# Side-chain edits in a nanobody designed against ribosomal protein uL22

The target was bacterial uL22, a protein of the large ribosomal subunit. The site was a largely helical surface with adjoining loops, where aliphatic side chains lay among polar and charged ones. The binder was a 112-residue nanobody. All structures and changes in binding described here were computational predictions, not experimental observations.

Target sequence: MPTEAKAIARNVKVTPRKVRLVIDLVRGLEVKQALSILGNVNRSASKPVIKVIKSAVANAVNNFGMDEDTLYIDEIYANDGLKMKRYMPRAKGSASGLVKRSSNITVVVKMK

Starting nanobody sequence: EVQLVESGGGLVQAGGSLRLSCVASGIDISNDRMAWYRQPPGNERDWVATIVGERTFYADSVKGRFTVSRDNAKNTLYLQMNSLEPEDTATYYCWDIDKNIWGQGTLVTVSS

A model of the two together, with the target as the first chain:
């Protein structure tokens, strides 16, 4: 019997740094509590994190028959996603503004 | 004995300020994620604020009016509440997220 379920959101248009701030807020919490907190936080990263948590919950419930009320966030992390690269302009002193960063967000939920 | 003890609640007029304290005994909260929750009369507990390291997060309803902080030397978490409104009336709870320990609460009543 599976005891965990996973979801990944790839190439989310928020930097990993911004995502990690939101992730730290909810890591290890019961899913219902985490979603309640994130719904009350007005950060650019909160909506994508909500979406990927809901996807992991849907996988747990629909695919494995887990009880949503027992789910908690076992793992949650963000890594670099696809970077939008263009031909490098001659003005290299502003390089941070020339690369659009994205995040791959992974959520694992488990039953208590 | 391990416990969190909130204090500083009371009756205050709308527009006023209060500072809540949460003193930890038997545990060290220095490296823990700490939160404030509140339970309005007849309602569920609502998230208010969380502190992770030096980063702070606030529910939209209190952002700009409330400030969470801690003093690691005193093993104490604080909530500075300014511009209080009647809707802020609630029992306020301190939570050590990482150790899953709750305080017993302190009542705040905001009169119009």
């Amino acid at each position: 019997m599976p005891t965990e379920a996973k979801a990944i959101a790839r190439n989310v248009k928020v930097t990993p740094r911004k995502v990690r701030l939101v992730i730290d807020l909810v890591r290890g919490l019961e899913v219902k509590q985490a979603l309640s907190i994130l719904g009350n936080v007005n950060r650019s990263a909160s909506k994508p994190v909500i979406k990927v948590i809901k996807s992991a919950v849907a996988n747990a419930v629909n695919n494995f028959g887990m009880d949503e009320d027992t789910l908690y966030i076992d793992e949650i992390y963000a890594n670099d996603g696809l970077k939008m690269k263009r031909y490098m302009p001659r003005a290299k002193g502003s390089a941070s503004g020339l690369v659009k960063r994205s995040s791959n967000i992974t959520v694992v939920v488990k039953m208590k | 004995e391990v416990q969190l003890v909130e204090s500083g609640g009371g009756l205050v007029q709308a527009g006023g300020s209060l500072r809540l304290s949460c003193v930890a005994s038997g545990i060290d909260i220095s490296n823990d994620r700490m939160a404030w929750y509140r339970q309005p009369p007849g309602n569920e507990r609502d998230w208010v604020a969380t502190i992770v390291g030096e980063r702070t997060f606030y529910a939209d309803s209190v952002k700009g009016r409330f400030t969470v902080s801690r003093d690691n030397a005193k093993n104490t978490l604080y909530l500075q509440m300014n511009s209080l409104e009647p809707e802020d009336t609630a029992t306020y709870y301190c939570w050590d997220i990482d150790k899953n320990i709750w305080g017993q609460g302190t009542l705040v009543t905001v009169s119009s």

Residues are numbered sequentially along each chain, not by an antibody scheme, and every edit was made in the binder.

In the starting model, binder R33 in CDR1 hydrogen-bonded to the backbone of target D24 and R27. CDR2 lay against target L21, L25 and R43, and W95 in CDR3 rested on target L29 and Q33. Framework residues Y37, W47 and D60 reached target Q33, I37, N40 and V41 between them.

## CDR2 along the target helices

The V52Q variant was expected to bind the target less tightly than the starting design. V52, in CDR2, had only grazed target D24, and with glutamine the binder could not be placed reliably. A longer, polar side chain may have suited this spot poorly, and valine was kept.

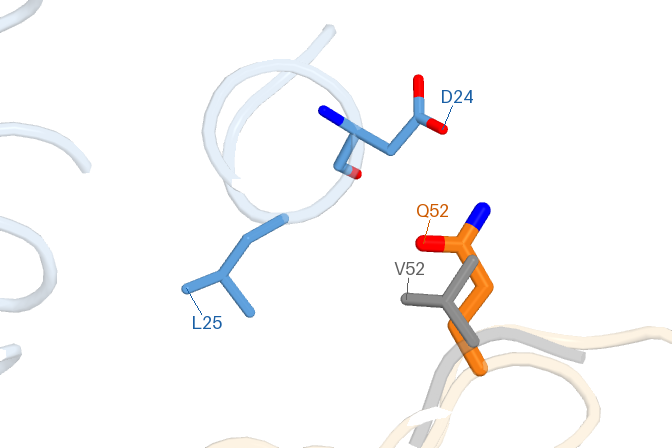
Close-up of V52Q near target D24 and L25, with the old side chain in gray, the new one in orange and target residues in blue. The close-ups each come from a single predicted structure, whose polar contacts are dashed; the text follows the consensus of the predictions, so the two can differ.

According to the prediction, Y58L made the binder better at holding the target. Tyrosine and leucine alike made only marginal contact with target N40 from this CDR2 position, so the contacts did not explain the gain. L58 was carried forward.

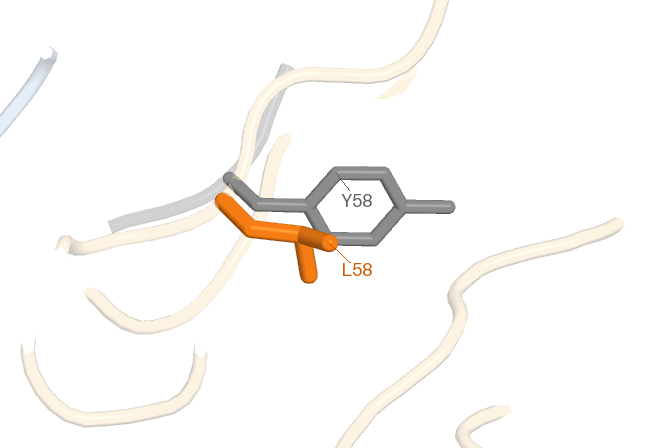
Close-up of Y58L, with no target residue near enough to be drawn.

The R55Y variant was predicted to bind worse than the best design so far. In CDR2, R55 had lain against target L21 and, in this comparison, formed a salt bridge with target D24. Tyrosine kept the leucine contact but had no charge to pair, a plausible reason for the decline. Arginine stayed.

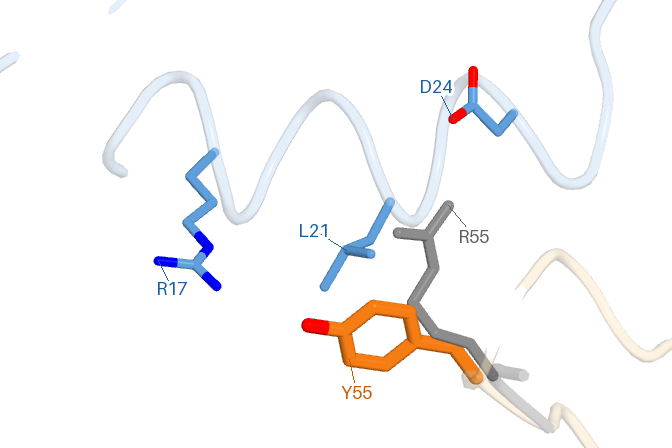
Close-up of R55Y with target R17, L21 and D24.

The V52I variant's affinity was estimated to be higher than that of the best design so far. Where valine had just brushed target D24, isoleucine settled against it. The extra carbon probably filled a small gap while preserving the branched, nonpolar shape. I52 was adopted alongside L58.

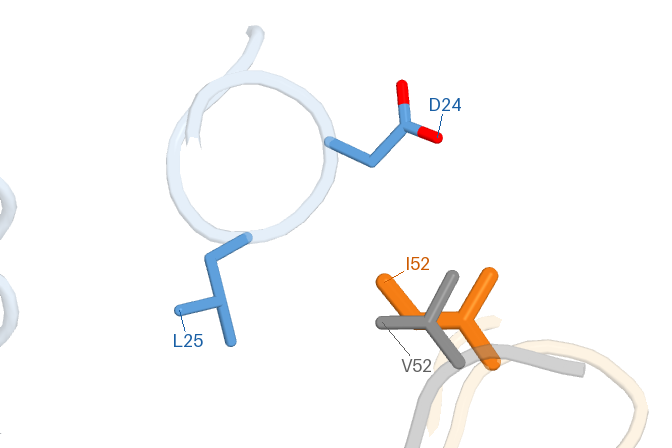
Close-up of V52I with target D24 and L25.

## CDR1 and CDR2 around target D24 and L25

With R33Y, the complex was predicted to form far less readily. The CDR1 arginine had hydrogen-bonded to the backbone of target D24 and R27, whereas the tyrosine variant had no dependable binding geometry. A rigid ring with one hydroxyl presumably could not replace a flexible side chain tipped with several hydrogen-bond donors. The edit was discarded.

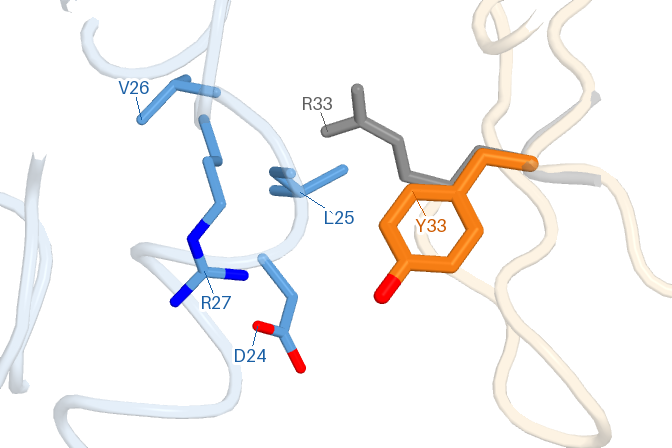
Close-up of R33Y, laid onto the earlier design's pose, with target D24, L25, V26 and R27.

I52Y left the nanobody a much weaker binder in the model. Tyrosine still lay against target D24, as isoleucine had, so the contacts alone did not account for the drop. The ring and its hydroxyl may have been too bulky for the space, and I52 remained.

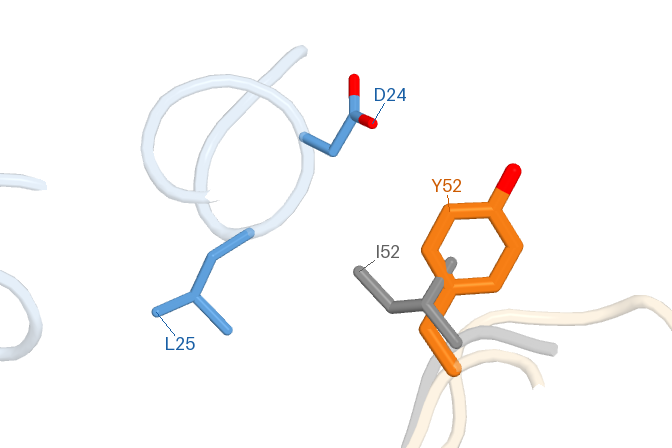
Close-up of I52Y with target D24 and L25.

The T50S variant was expected to bind less tightly than the best design so far. T50, in CDR2, had nestled against target L25, which serine scarcely reached. Because serine lacks only threonine's methyl group, that group probably supplied a useful hydrophobic contact. Threonine was retained.

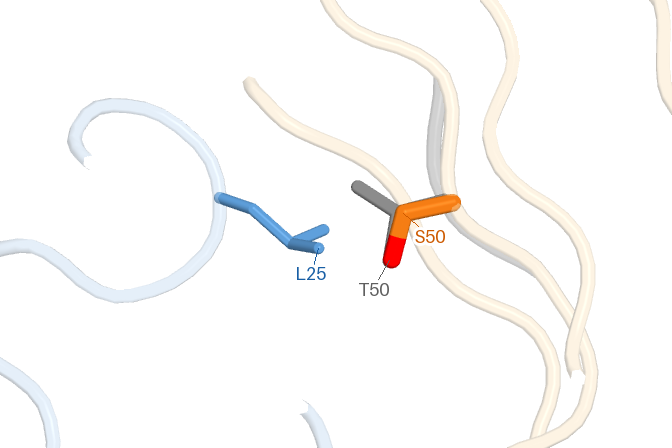
Close-up of T50S with target L25.

According to the prediction, I52N made the binder far worse at holding the target. Isoleucine had fitted against target D24, but the asparagine variant could not be positioned with confidence. Together with the glutamine result, this suggested that a polar amide was unsuitable here, despite the charged neighbor on the target. The edit was dropped.

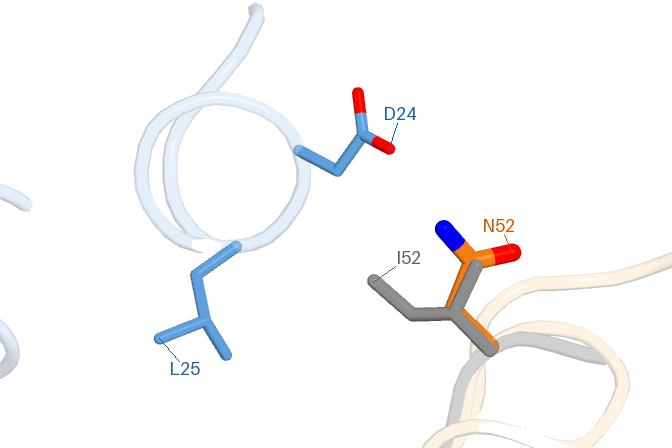
Close-up of I52N, laid onto the earlier design's pose, with target D24 and L25.

## CDR2 beside target L21 and the N40–R43 segment

The R55E variant was predicted to bind better than the best design so far. In this comparison, arginine's only contact was with target L21. Glutamate preserved it and added a salt bridge to target R43, so the charge reversal probably helped by placing a negative group beside a positive one. E55 joined I52 and L58.

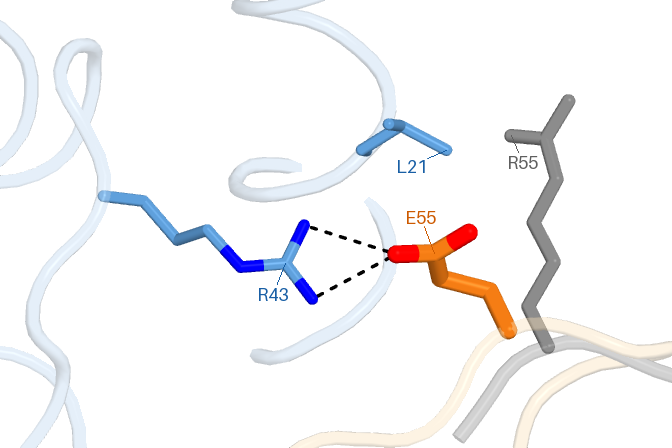
Close-up of R55E with target L21 and R43.

The F57L variant's affinity was estimated to be far lower than that of the best design so far. In CDR2, F57 had spanned target L21, L25 and R43. Leucine reached both target leucines but not R43, and the salt bridge from binder E55 also disappeared. New contacts from binder W47 to target L25 and from binder D60 to target N42 did not compensate. The ring may have held R43 in place for pairing, and it was kept.

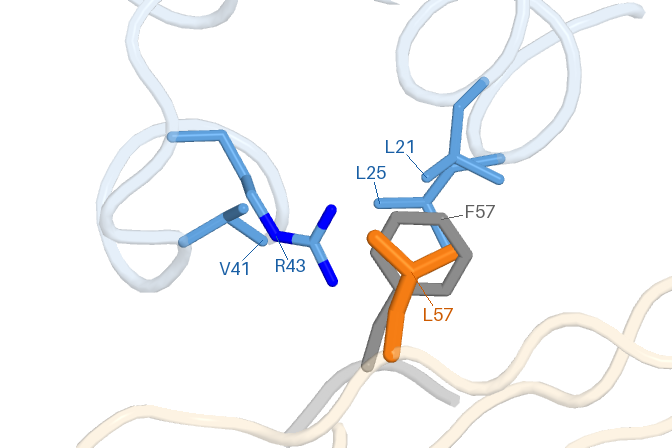
Close-up of F57L with target L21, L25, V41 and R43.

With A59G, the complex was predicted to form about as readily as before. Alanine and glycine at this CDR2 position both lay at the limit of contact with target N40, suggesting that the methyl group contributed little. The best design so far was unchanged.

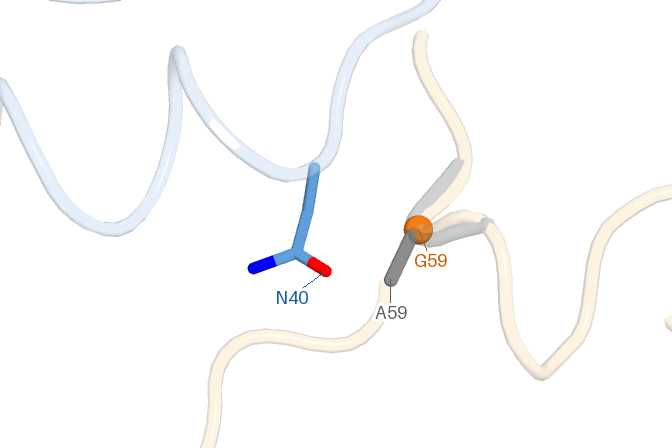
Close-up of A59G with target N40.

## CDR1 at the target backbone

R33K left the nanobody a much weaker binder by prediction. Like arginine, lysine was positively charged and hydrogen-bonded to the backbone of target D24 and R27, so the contact partners offered no explanation. Arginine's broad, planar guanidinium group may have bridged the backbone carbonyls with better geometry than a single ammonium group could. R33 stayed.

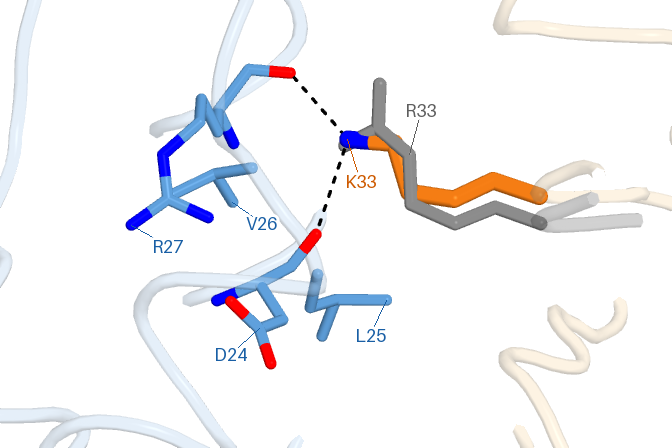
Close-up of R33K with target D24, L25, V26 and R27.

The R33L variant was expected to bind far less tightly than the best design so far. Leucine's side chain could donate none of the hydrogen bonds that arginine had made to target D24 and R27, and no reliable pose emerged. With the tyrosine and lysine results, this pointed to a need for arginine itself, which was retained.

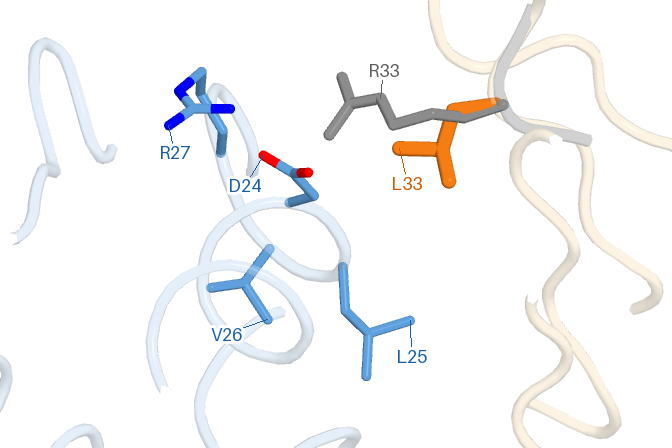
Close-up of R33L, laid onto the earlier design's pose, with target D24, L25, V26 and R27.

## The CDR2 and CDR3 contact surface

According to the prediction, E55F made the binder far worse at holding the target. Phenylalanine maintained the contact with target L21 but gave up the salt bridge to target R43. As with tyrosine earlier, an uncharged ring seemed a poor substitute for a charged side chain here. E55 was kept.

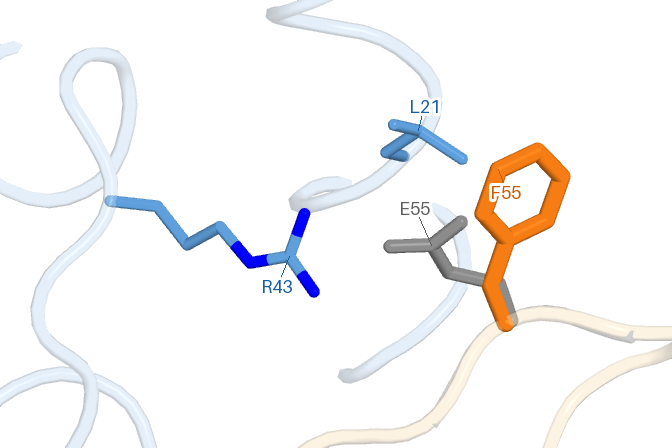
Close-up of E55F with target L21 and R43.

The A59N variant was predicted to bind better than the best design so far. Alanine had hardly reached target N40, whereas asparagine rested against it. No hydrogen bond was identified, so the benefit more likely came from closer contact between the two polar residues. N59 was carried forward with I52, E55 and L58.

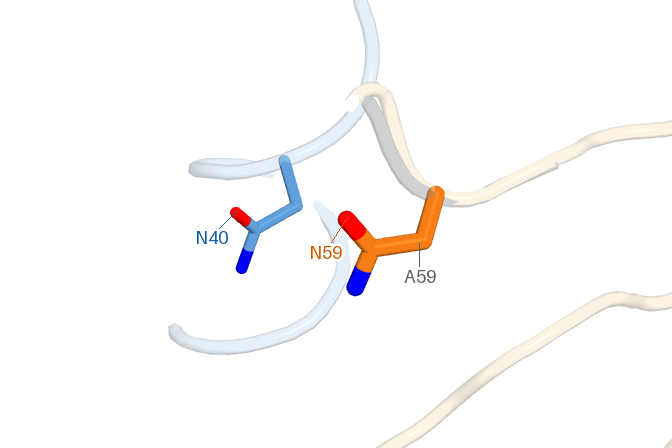
Close-up of A59N with target N40.

The F57Y variant's affinity was estimated to be close to that of the best design so far. Tyrosine preserved the ring's contacts with target L21, L25 and R43 and added a hydrogen bond to the L21 backbone. That bond may only have repaid the cost of stripping water from the hydroxyl. F57 remained.

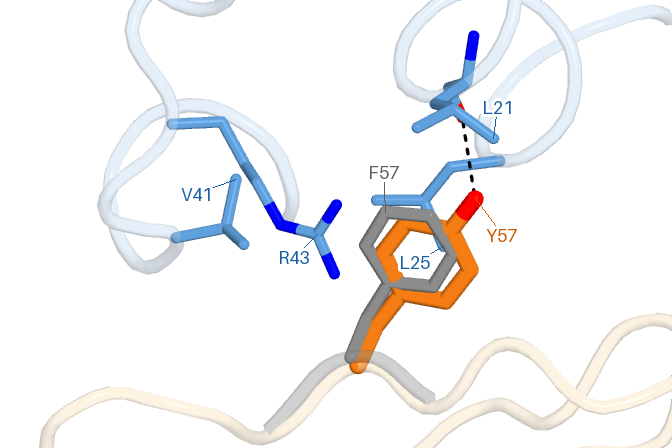
Close-up of F57Y with target L21, L25, V41 and R43.

With W95N, the complex was predicted to form about as readily as before. The CDR3 tryptophan had covered target L29 and Q33, while asparagine made no lasting contact with the target. This patch therefore seemed to contribute little overall, despite the size of the ring. The step brought no advance, and W95 stayed.

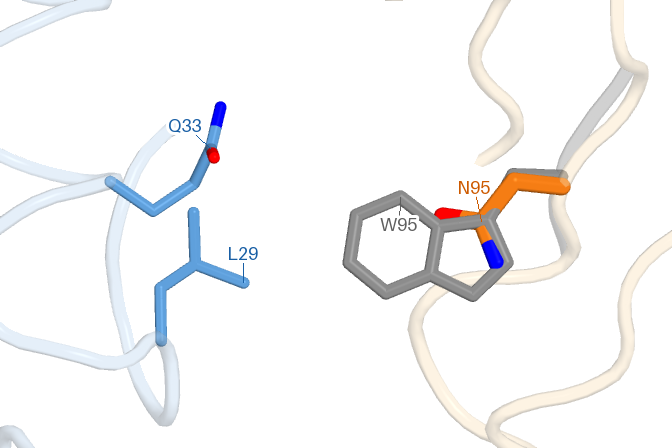
Close-up of W95N with target L29 and Q33.

E55R left the nanobody a weaker binder in the model. The restored arginine touched target L21 and formed a salt bridge with target D24 in place of glutamate's bridge to target R43. Binder W47 also lost contact with target V41. Pairing with R43 appeared to be the more favorable arrangement, and E55 was retained.

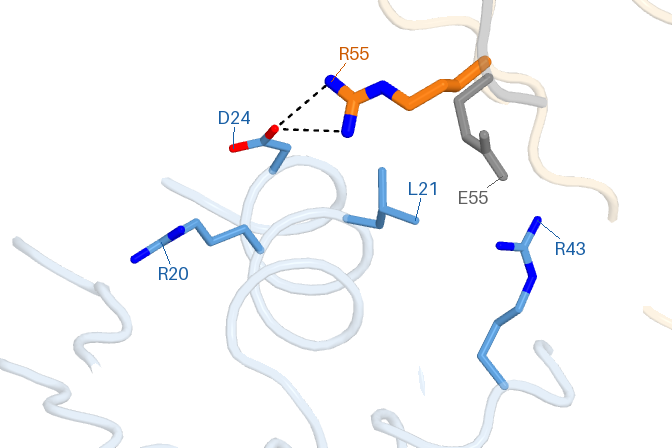
Close-up of E55R with target R20, L21, D24 and R43.

The I52F variant was expected to bind less tightly than the best design so far. Phenylalanine extended the contact from target D24 to L25, but binder E55 lost its salt bridge to target R43. The ring may have shifted CDR2, consistent with the poor result for tyrosine here. The edit was not kept.

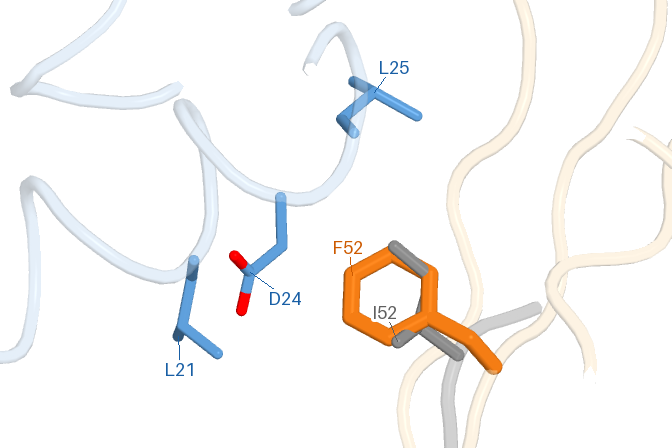
Close-up of I52F with target L21, D24 and L25.

## The resulting design and the target's preferences

The best design overall carried V52I + R55E + Y58L + A59N, all in CDR2. It was predicted to bind far better than the starting nanobody, and its interface was modelled with confidence.

Final nanobody sequence: EVQLVESGGGLVQAGGSLRLSCVASGIDISNDRMAWYRQPPGNERDWVATIIGEETFLNDSVKGRFTVSRDNAKNTLYLQMNSLEPEDTATYYCWDIDKNIWGQGTLVTVSS

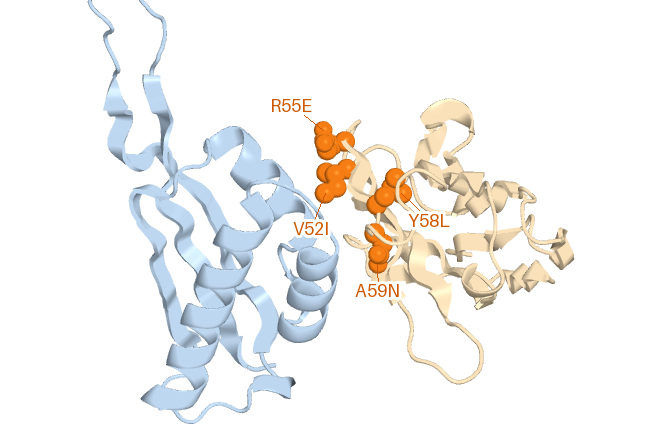
The whole final complex, with the target in pale blue, the binder in pale orange and the side chains that differ from the start as orange spheres.

The predictions favored an interface carried by binder positions 33, 55 and 57, with a close fit at 50 and 52. Position 33 called for arginine, hydrogen-bonded to the backbone of target D24 and R27. Position 57 needed an aromatic ring, phenylalanine or tyrosine, across target L21, L25 and R43, and position 55 did best with glutamate paired to that same R43. Isoleucine at 52 suited target D24, threonine at 50 suited target L25, and asparagine at 59 reached target N40. Leucine was preferred to tyrosine at 58 for no evident reason, while position 95 tolerated the loss of its ring. The contacts from binder Y37, W47, T56 and D60 were present in the final model, but those residues were never edited.

The predictions argued against lysine, leucine or tyrosine at binder position 33, amides or rings at 52, rings or arginine at 55, and shrinking the side chain at 50 or 57. They also disfavored new contacts that came at the expense of the salt bridge to target R43.